# Shaping a minibinder against a DUF2237 protein

The starting design is a 93-residue minibinder that lays a loop, the face of a sheet and part of its first helix against a loop-rich surface of its target, a bacterial DUF2237 domain-containing protein.

Target sequence: MDHELNVLGTPLEPCCYAPMTGYFRDGFCRTIQEDTGTHVVCAIVTEDFLEYTKSKGNDLSTPLPYWNFPGLSPGDKWCLCVSRWLEVERVGKAPNILLEATHAKALQYVSLEVLRKYEFVIPK

Starting binder sequence: GPKYPITEELVKKIKERFGVEPNVQPEQQDEANFLFKGIRVVIRRIGENTYNIKVRYEGEELAVEVIIESDNPEEIVRVVEEAIEIVEKLHAQ

A model of the two together, with the target as the first chain:
Amino acid sequence: MDHELNVLGTPLEPCCYAPMTGYFRDGFCRTIQEDTGTHVVCAIVTEDFLEYTKSKGNDLSTPLPYWNFPGLSPGDKWCLCVSRWLEVERVGKAPNILLEATHAKALQYVSLEVLRKYEFVIPK
Amino acid sequence: GPKYPITEELVKKIKERFGVEPNVQPEQQDEANFLFKGIRVVIRRIGENTYNIKVRYEGEELAVEVIIESDNPEEIVRVVEEAIEIVEKLHAQ
């Protein structure tokens, strides 16, 4: 069961441990049937993204401690809901993504070709 | 947001009873999940006083699912405990 794949067909890598992201708050953008938001897109959020998505009813900036949600700042990595990532992509405000940390289930909603346009390459 | 978000009172009761921080996604506030003794618990508020509770050992197919009508967080977490006990018994077999 721990052999989940990313959109590249390799083993899913962690998205971020600080802030601790993921539907399970275990650092991975993995999902289960109950996760109707399909929180599988590992994105590096930007100020433009956070402001725009908040204006559409998706406030990711305000901490919600009793929901174990830290509130995000620009530069944070987070497992985004696929539909919310697509919403901002349509208006040219999509944050870049870590393909190795983005779950293969995202491909049910968006092609790899589109996702590759937003690939963040970790500097080395 | 959803019509029936998970309540702060229920979150507090989960923390008291199980010693864990339940996870609620800001984009999906009608659902909480947590891990307790290797068992994944998912609680979804599907009506004003209606909850769907699903429990299973992490990574396994077998699940116990319960629907409860209650406005009492203490009663809700008691049902979660009972569901956990059932899963534990089935797993031990």

The binder's central loop, Asn23 to Gln29, runs past target Arg25, His39 and Trp67. Its sheet faces target Tyr23, Phe24 and Glu34, and its first helix meets target Tyr66. Residues belong to the binder unless marked as the target's. Every structure and binding effect here is computed, not measured.

## The central loop and its neighbours

Q: Loop residue Gln28 hydrogen-bonds to target Thr36 and rests against target His39, while Glu60 has no lasting contact. How would affinity compare after Gln28His and Glu60Ser?

A: Predicted affinity is roughly unchanged, so the starting design stays. His28 lies against target Gly37 and His39, perhaps offsetting the lost hydrogen bond.

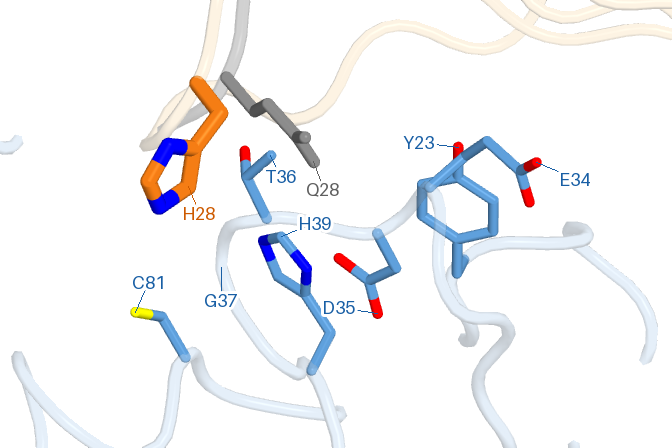
Gln28His near target Thr36, Gly37 and His39, with the old side chain gray, the new one orange and target residues blue. Throughout, dashed lines are the polar contacts of just the one model drawn; the text counts only contacts that most of the models share.

Q: Glu21 grazes target Pro65 and Asn68. Glu27 touches target His39, Leu60 and Cys81 and hydrogen-bonds to target Asn58. Would I regret ordering Glu21Gln with Glu27Leu?

A: Probably; predicted binding gets far worse. The binder cannot be placed reliably, so no contacts explain why.

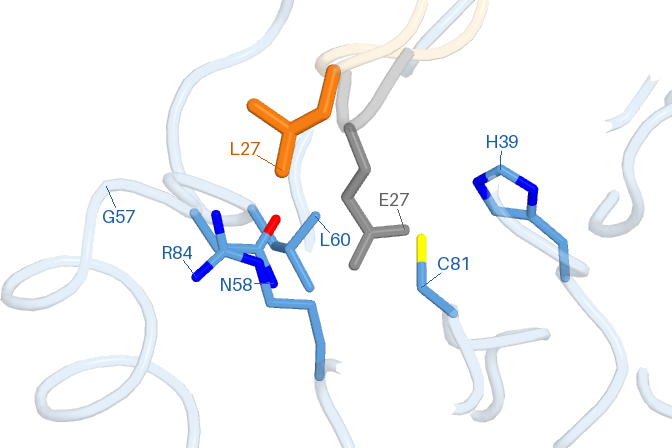
Glu27Leu beside target His39, Asn58, Leu60 and Cys81.

Q: Val11, in the first helix, leans on target Tyr66. Where does a design stand with Val11Phe and Glu27Asp, which shortens the acid beside target His39?

A: Ahead, by prediction, and both mutations carry forward. Phe11 reaches target Tyr66 and Trp67, while Asp27 trades the glutamate's contacts for a hydrogen bond to target His39. Either the added aromatic contact or that bond could be responsible.

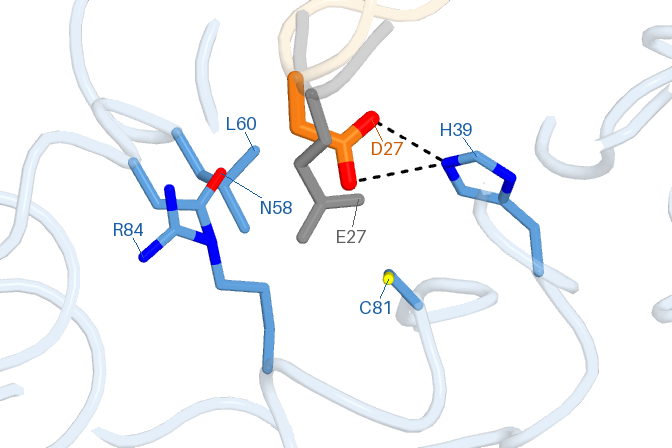
Glu27Asp beside target His39, Asn58 and Leu60.

## The sheet and adjoining loops

Q: Ile6, in a loop, now touches target Trp67. Asn33, on the first strand, hydrogen-bonds to the backbone of target Tyr23. How does the binder compare following Ile6Trp and Asn33Asp?

A: It is predicted to bind far worse, with no trustworthy arrangement to inspect. Tryptophan may be too bulky, or aspartate may fail because its side chain cannot donate a hydrogen bond.

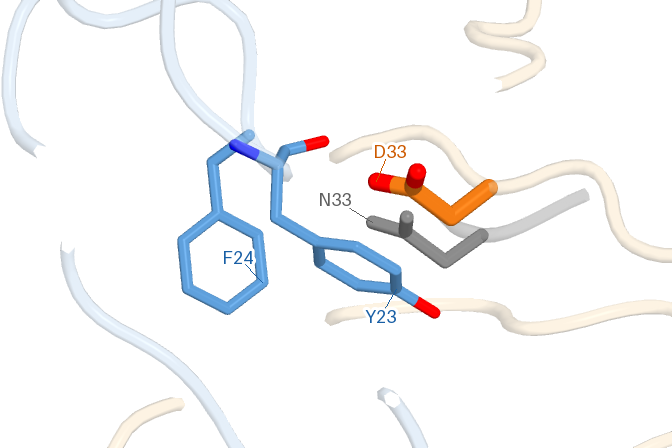
Asn33Asp beside target Tyr23 and Phe24.

Q: Glu31, on the same strand, lies against target Tyr23 and hydrogen-bonds to it. Imagine changing only Glu31Gln: how would affinity compare?

A: Predicted affinity is much higher, making this the best design so far. Gln31 keeps those contacts and bonds to the backbone of target Glu34, while Asn23 and Gln28 also gain hydrogen bonds. The amide probably helps by supplying a donor and removing negative charge near target Glu34 and Asp35.

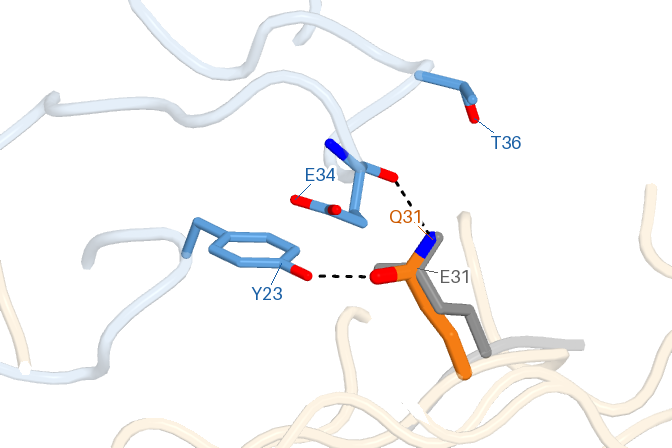
Glu31Gln among target Tyr23, Glu34 and Thr36.

Q: Ile46, on the second strand, makes no persistent contact with the target. Is Ile46Glu a mutation I would regret?

A: Not really; predicted binding is about the same, though the mutation is not kept. Glu46 also stays clear of the target, which likely explains the indifference.

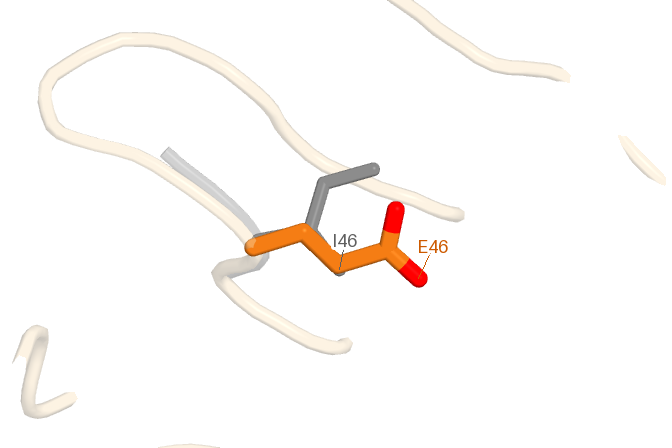
Ile46Glu, with no target residue near enough to draw.

Q: In the central loop, Val24 touches target Trp67. Gln25 lies against target Tyr23 and His39 and hydrogen-bonds to target Arg25. Where do Val24Ser and Gln25Ile leave the design?

A: Behind the best design so far, in predicted binding. Ser24 still meets target Trp67 and adds a backbone bond to it, but Ile25 cannot make glutamine's hydrogen bond. That loss, or serine's smaller nonpolar surface, may be the cost.

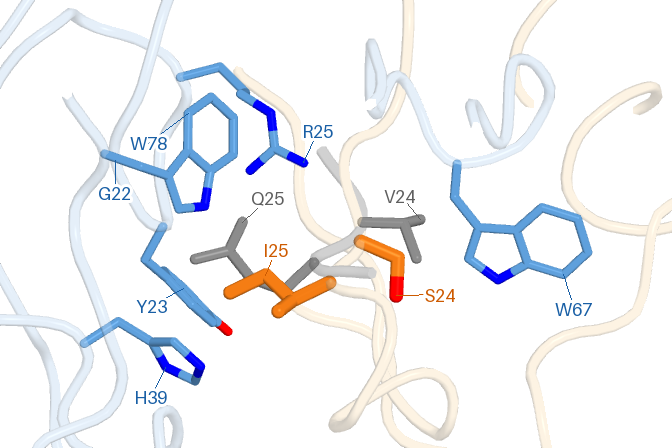
Val24Ser and Gln25Ile among target Tyr23, Arg25, His39 and Trp67.

Q: Asn23 and Asn33 hydrogen-bond to the backbones of target Phe24 and Tyr23, respectively. How does binding compare after Asn23Asp and Asn33Met?

A: It is computed to be far worse. Asp23 still touches target Arg25, and Met33 covers target Tyr23 and Phe24, but neither bond survives, and Gln28 loses bonds too. The target's backbone seems to prefer amide partners here.

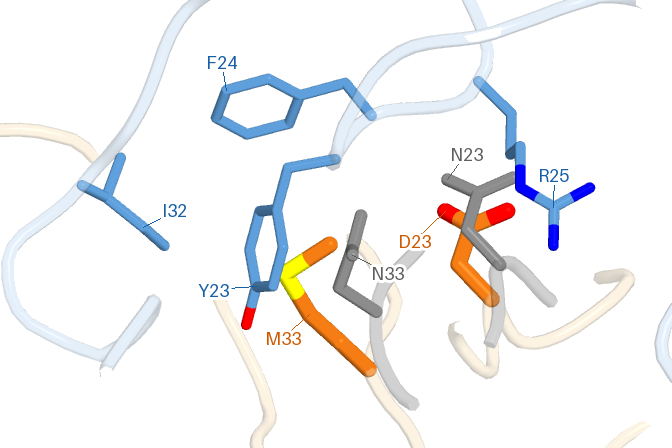
Asn23Asp and Asn33Met near target Tyr23, Phe24 and Arg25.

## The helix and the interface rim

Q: Phe11 sits against target Tyr66 and Trp67, and loop residue Glu21 now hydrogen-bonds to target Asn68. What would Phe11Gly with Glu21Gln do to affinity?

A: Predicted affinity rises, and both mutations are kept. The backbones of Gly11 and Lys12 hydrogen-bond to target Tyr66, whose own backbone bonds to Gln21. Removing the side chain may let the tyrosine approach the helix. Since Gln21 is acceptable here, Glu27Leu looks the likelier cause of that earlier pair's drop.

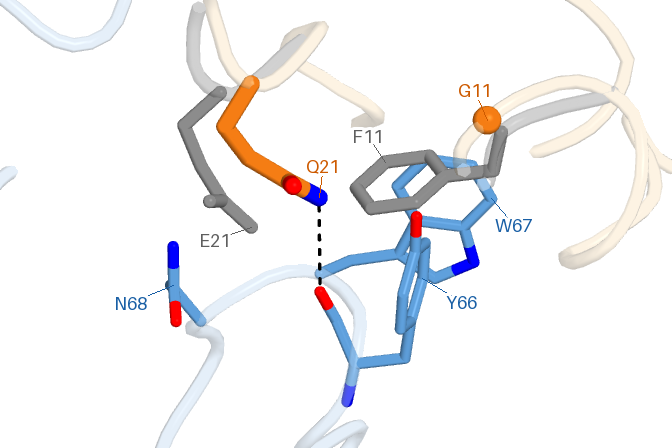
Phe11Gly and Glu21Gln around target Tyr66, Trp67 and Asn68.

Q: Gly11 offers its backbone to target Tyr66, while Glu88, in the second helix, has no stable target contact. Would I regret Gly11Val with Glu88Lys?

A: Probably; modelled binding gets worse. Val11 touches target Tyr66, but the backbone bonds from positions 11 and 12 vanish. This suggests that valine obstructs the tyrosine, although the charge reversal at 88 may contribute.

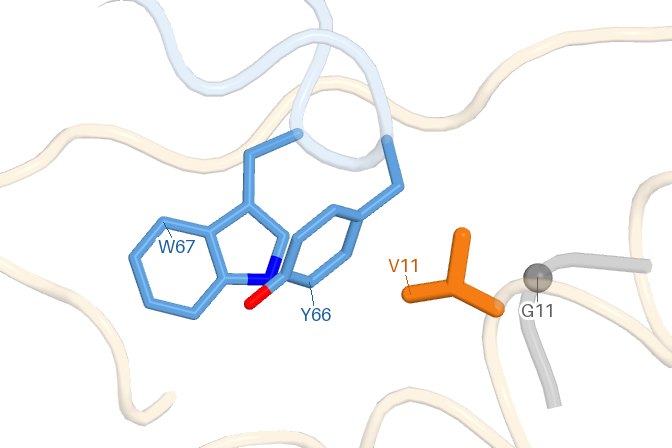
Gly11Val beside target Tyr66 and Trp67.

Q: Pro26, in the central loop, nestles against target Leu60 and Phe69. Arg40, on the second strand, touches target Phe24 near the similarly charged target Arg30. Where does Pro26Ile with Arg40Trp stand?

A: Far behind in predicted binding. Ile26 adds contact with target Leu64, and Trp40 with target Arg30 and Ile32, yet Gly11 loses its bond to target Tyr66 and Gln25 its bond to target His39. Proline's rigidity may matter more than extra nonpolar surface, but neither mutation is isolated.

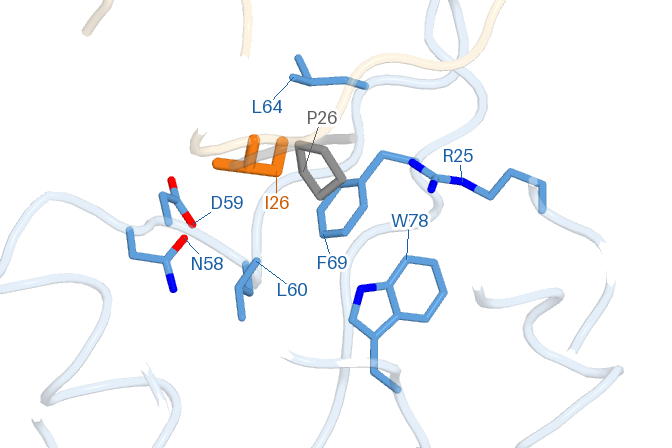
Pro26Ile among target Leu60, Leu64 and Phe69.

Q: Lys12 lies along target Tyr66, and Arg40 against target Phe24. How does the binder fare following Lys12Arg and Arg40Pro?

A: It is expected to bind worse. Arg12 loses hold of the target, and the Gly11 bond goes too. Pro40 still touches target Phe24, but proline may distort the strand. Removing the positive charge near target Arg30 again brings no net gain.

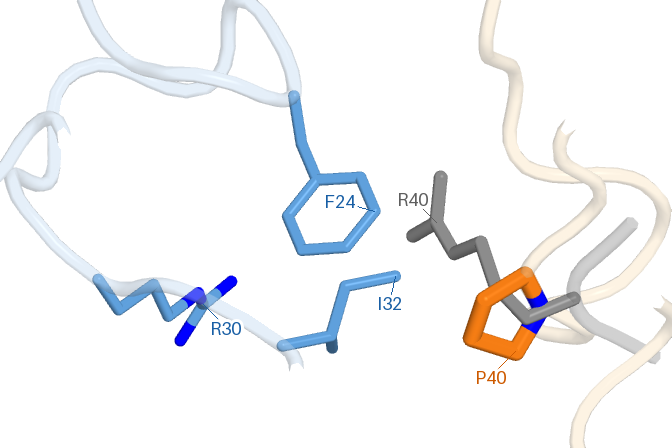
Arg40Pro near target Phe24, Arg30 and Ile32.

## Across the loop and first strand

Q: Gln21 hydrogen-bonds to the backbone of target Tyr66, and Gln31 links target Tyr23 and Glu34. Imagine Gln21Glu with Gln31His: how would affinity compare?

A: Predicted affinity is much lower. His31 preserves glutamine's hydrogen bonds, but Glu21 only brushes the target, and Gly11 and Lys12 lose their bonds to target Tyr66. The missing donor at 21 is a plausible cause, though histidine may also fit less well.

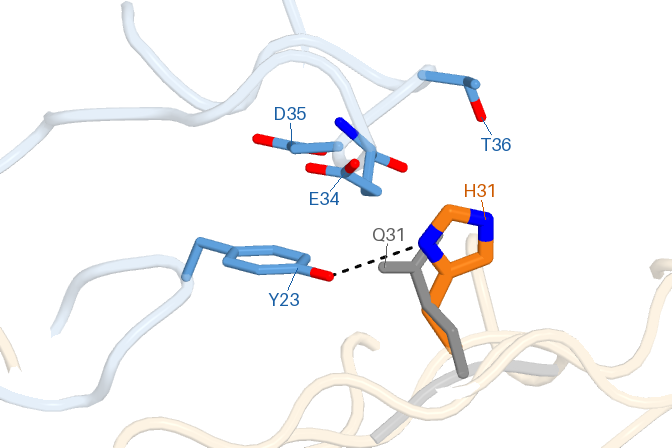
Gln31His beside target Tyr23 and Glu34.

Q: Asn23 bonds to the backbone of target Phe24 and touches target Arg25. Would ordering Asn23Tyr be a cause for regret?

A: Probably; predicted binding weakens. The new ring rests on target Phe24 and Arg25 without the backbone bond, and Gln25 loses its bond to target His39. Bulk appears to be a poor substitute for the small amide.

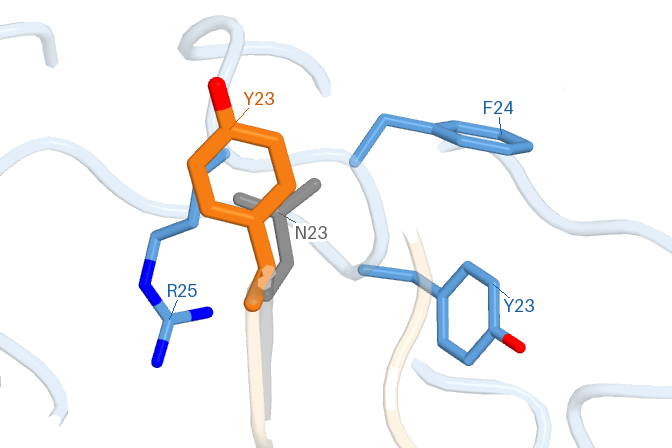
Binder Asn23Tyr beside target Tyr23, Phe24 and Arg25.

Q: Asp27 hydrogen-bonds to target His39, and Gln31 to target Tyr23 and Glu34. Where does restoring the original residues, through Asp27Glu and Gln31Glu, put the design?

A: Far behind the best design so far, by prediction. Glu27 keeps the histidine bond and regains target Asn58, Leu60 and Cys81, but Glu31 loses the bond to the backbone of target Glu34. Given the effect of Glu31Gln alone, position 31 probably explains much of the drop.

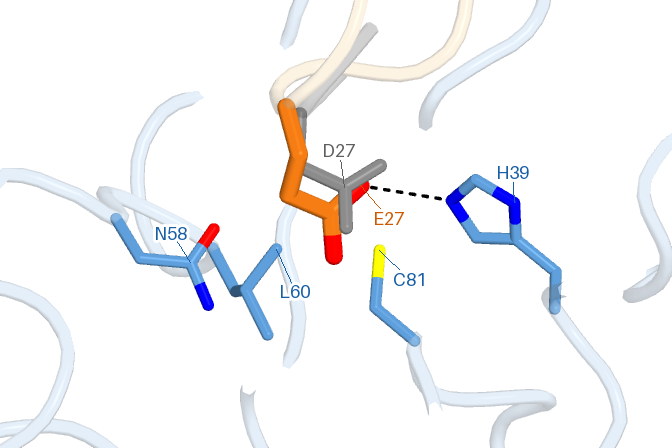
Asp27Glu among target His39, Asn58, Leu60 and Cys81.

Q: Val24 touches target Trp67 and bonds through its backbone to target Arg25. How does binding compare following Val24Leu?

A: It is predicted to be comparable, so valine stays. Leu24 makes the same contacts, suggesting room for a slightly larger aliphatic group but no reward for it.

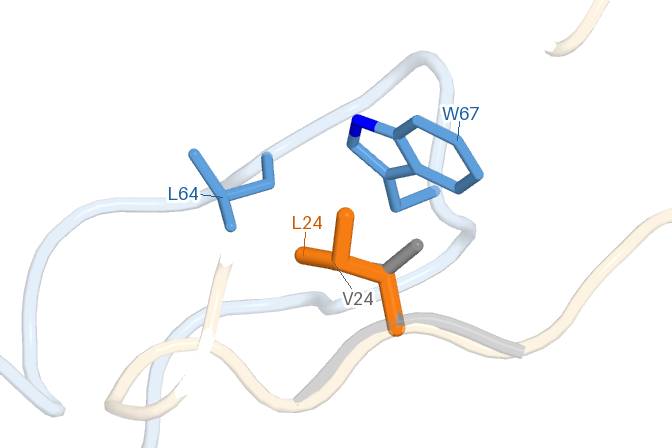
Val24Leu near target Leu64 and Trp67.

Q: Asn33 bonds to the backbone of target Tyr23, and loop residue Glu58 forms a salt bridge with target Arg30. What would Asn33Gln with Glu58Arg do to affinity?

A: Predicted affinity falls steeply. Gln33 keeps the backbone bond and reaches target Phe24, while Arg58 gives up the salt bridge and touches target Met1. Charge reversal is a likely cause, though the longer amide may share the blame.

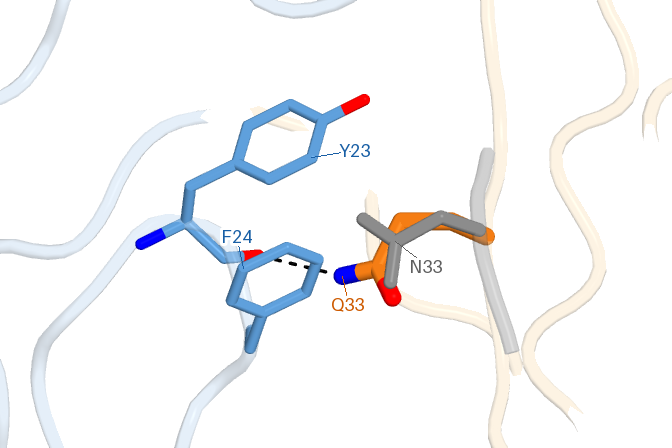
Asn33Gln beside target Tyr23 and Phe24.

## The whole interface

The best design overall carries Val11Gly, Glu21Gln, Glu27Asp and Glu31Gln. It is predicted to bind far better than the start, with a confidently modelled interface.

Final binder sequence: GPKYPITEELGKKIKERFGVQPNVQPDQQDQANFLFKGIRVVIRRIGENTYNIKVRYEGEELAVEVIIESDNPEEIVRVVEEAIEIVEKLHAQ

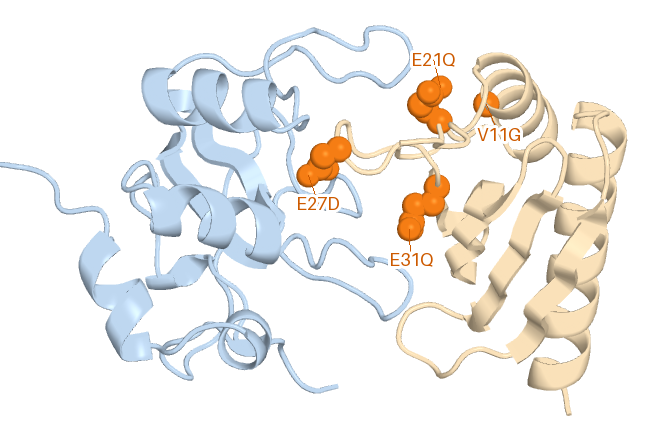
The final complex, with the target pale blue, the binder pale orange and side chains that differ from the start as orange spheres.

The predictions favor neutral amides that hydrogen-bond to the backbone of this target's loops. The evidence is clearest for Gln31 and Asn23, where single mutations isolate the effect. Paired mutations suggest the same for Gln21 and Asn33, and support Gln25 and the short acid Asp27 near target His39.

Beside target Tyr66, they favor Gly11 together with Gln21, and Lys12 left in place. Valine or leucine at 24 suits target Trp67, Pro26 appears worth keeping against target Leu60 and Phe69, and an acid at 58 complements target Arg30.

They argue against an acid at 31 and, less certainly, acids at 21, 23 and 33, leucine at 27, proline at 40 and a positive charge at 58. Designs that trade a hydrogen-bonding side chain for nonpolar bulk repeatedly lose predicted affinity, even when the new residue touches more of the target.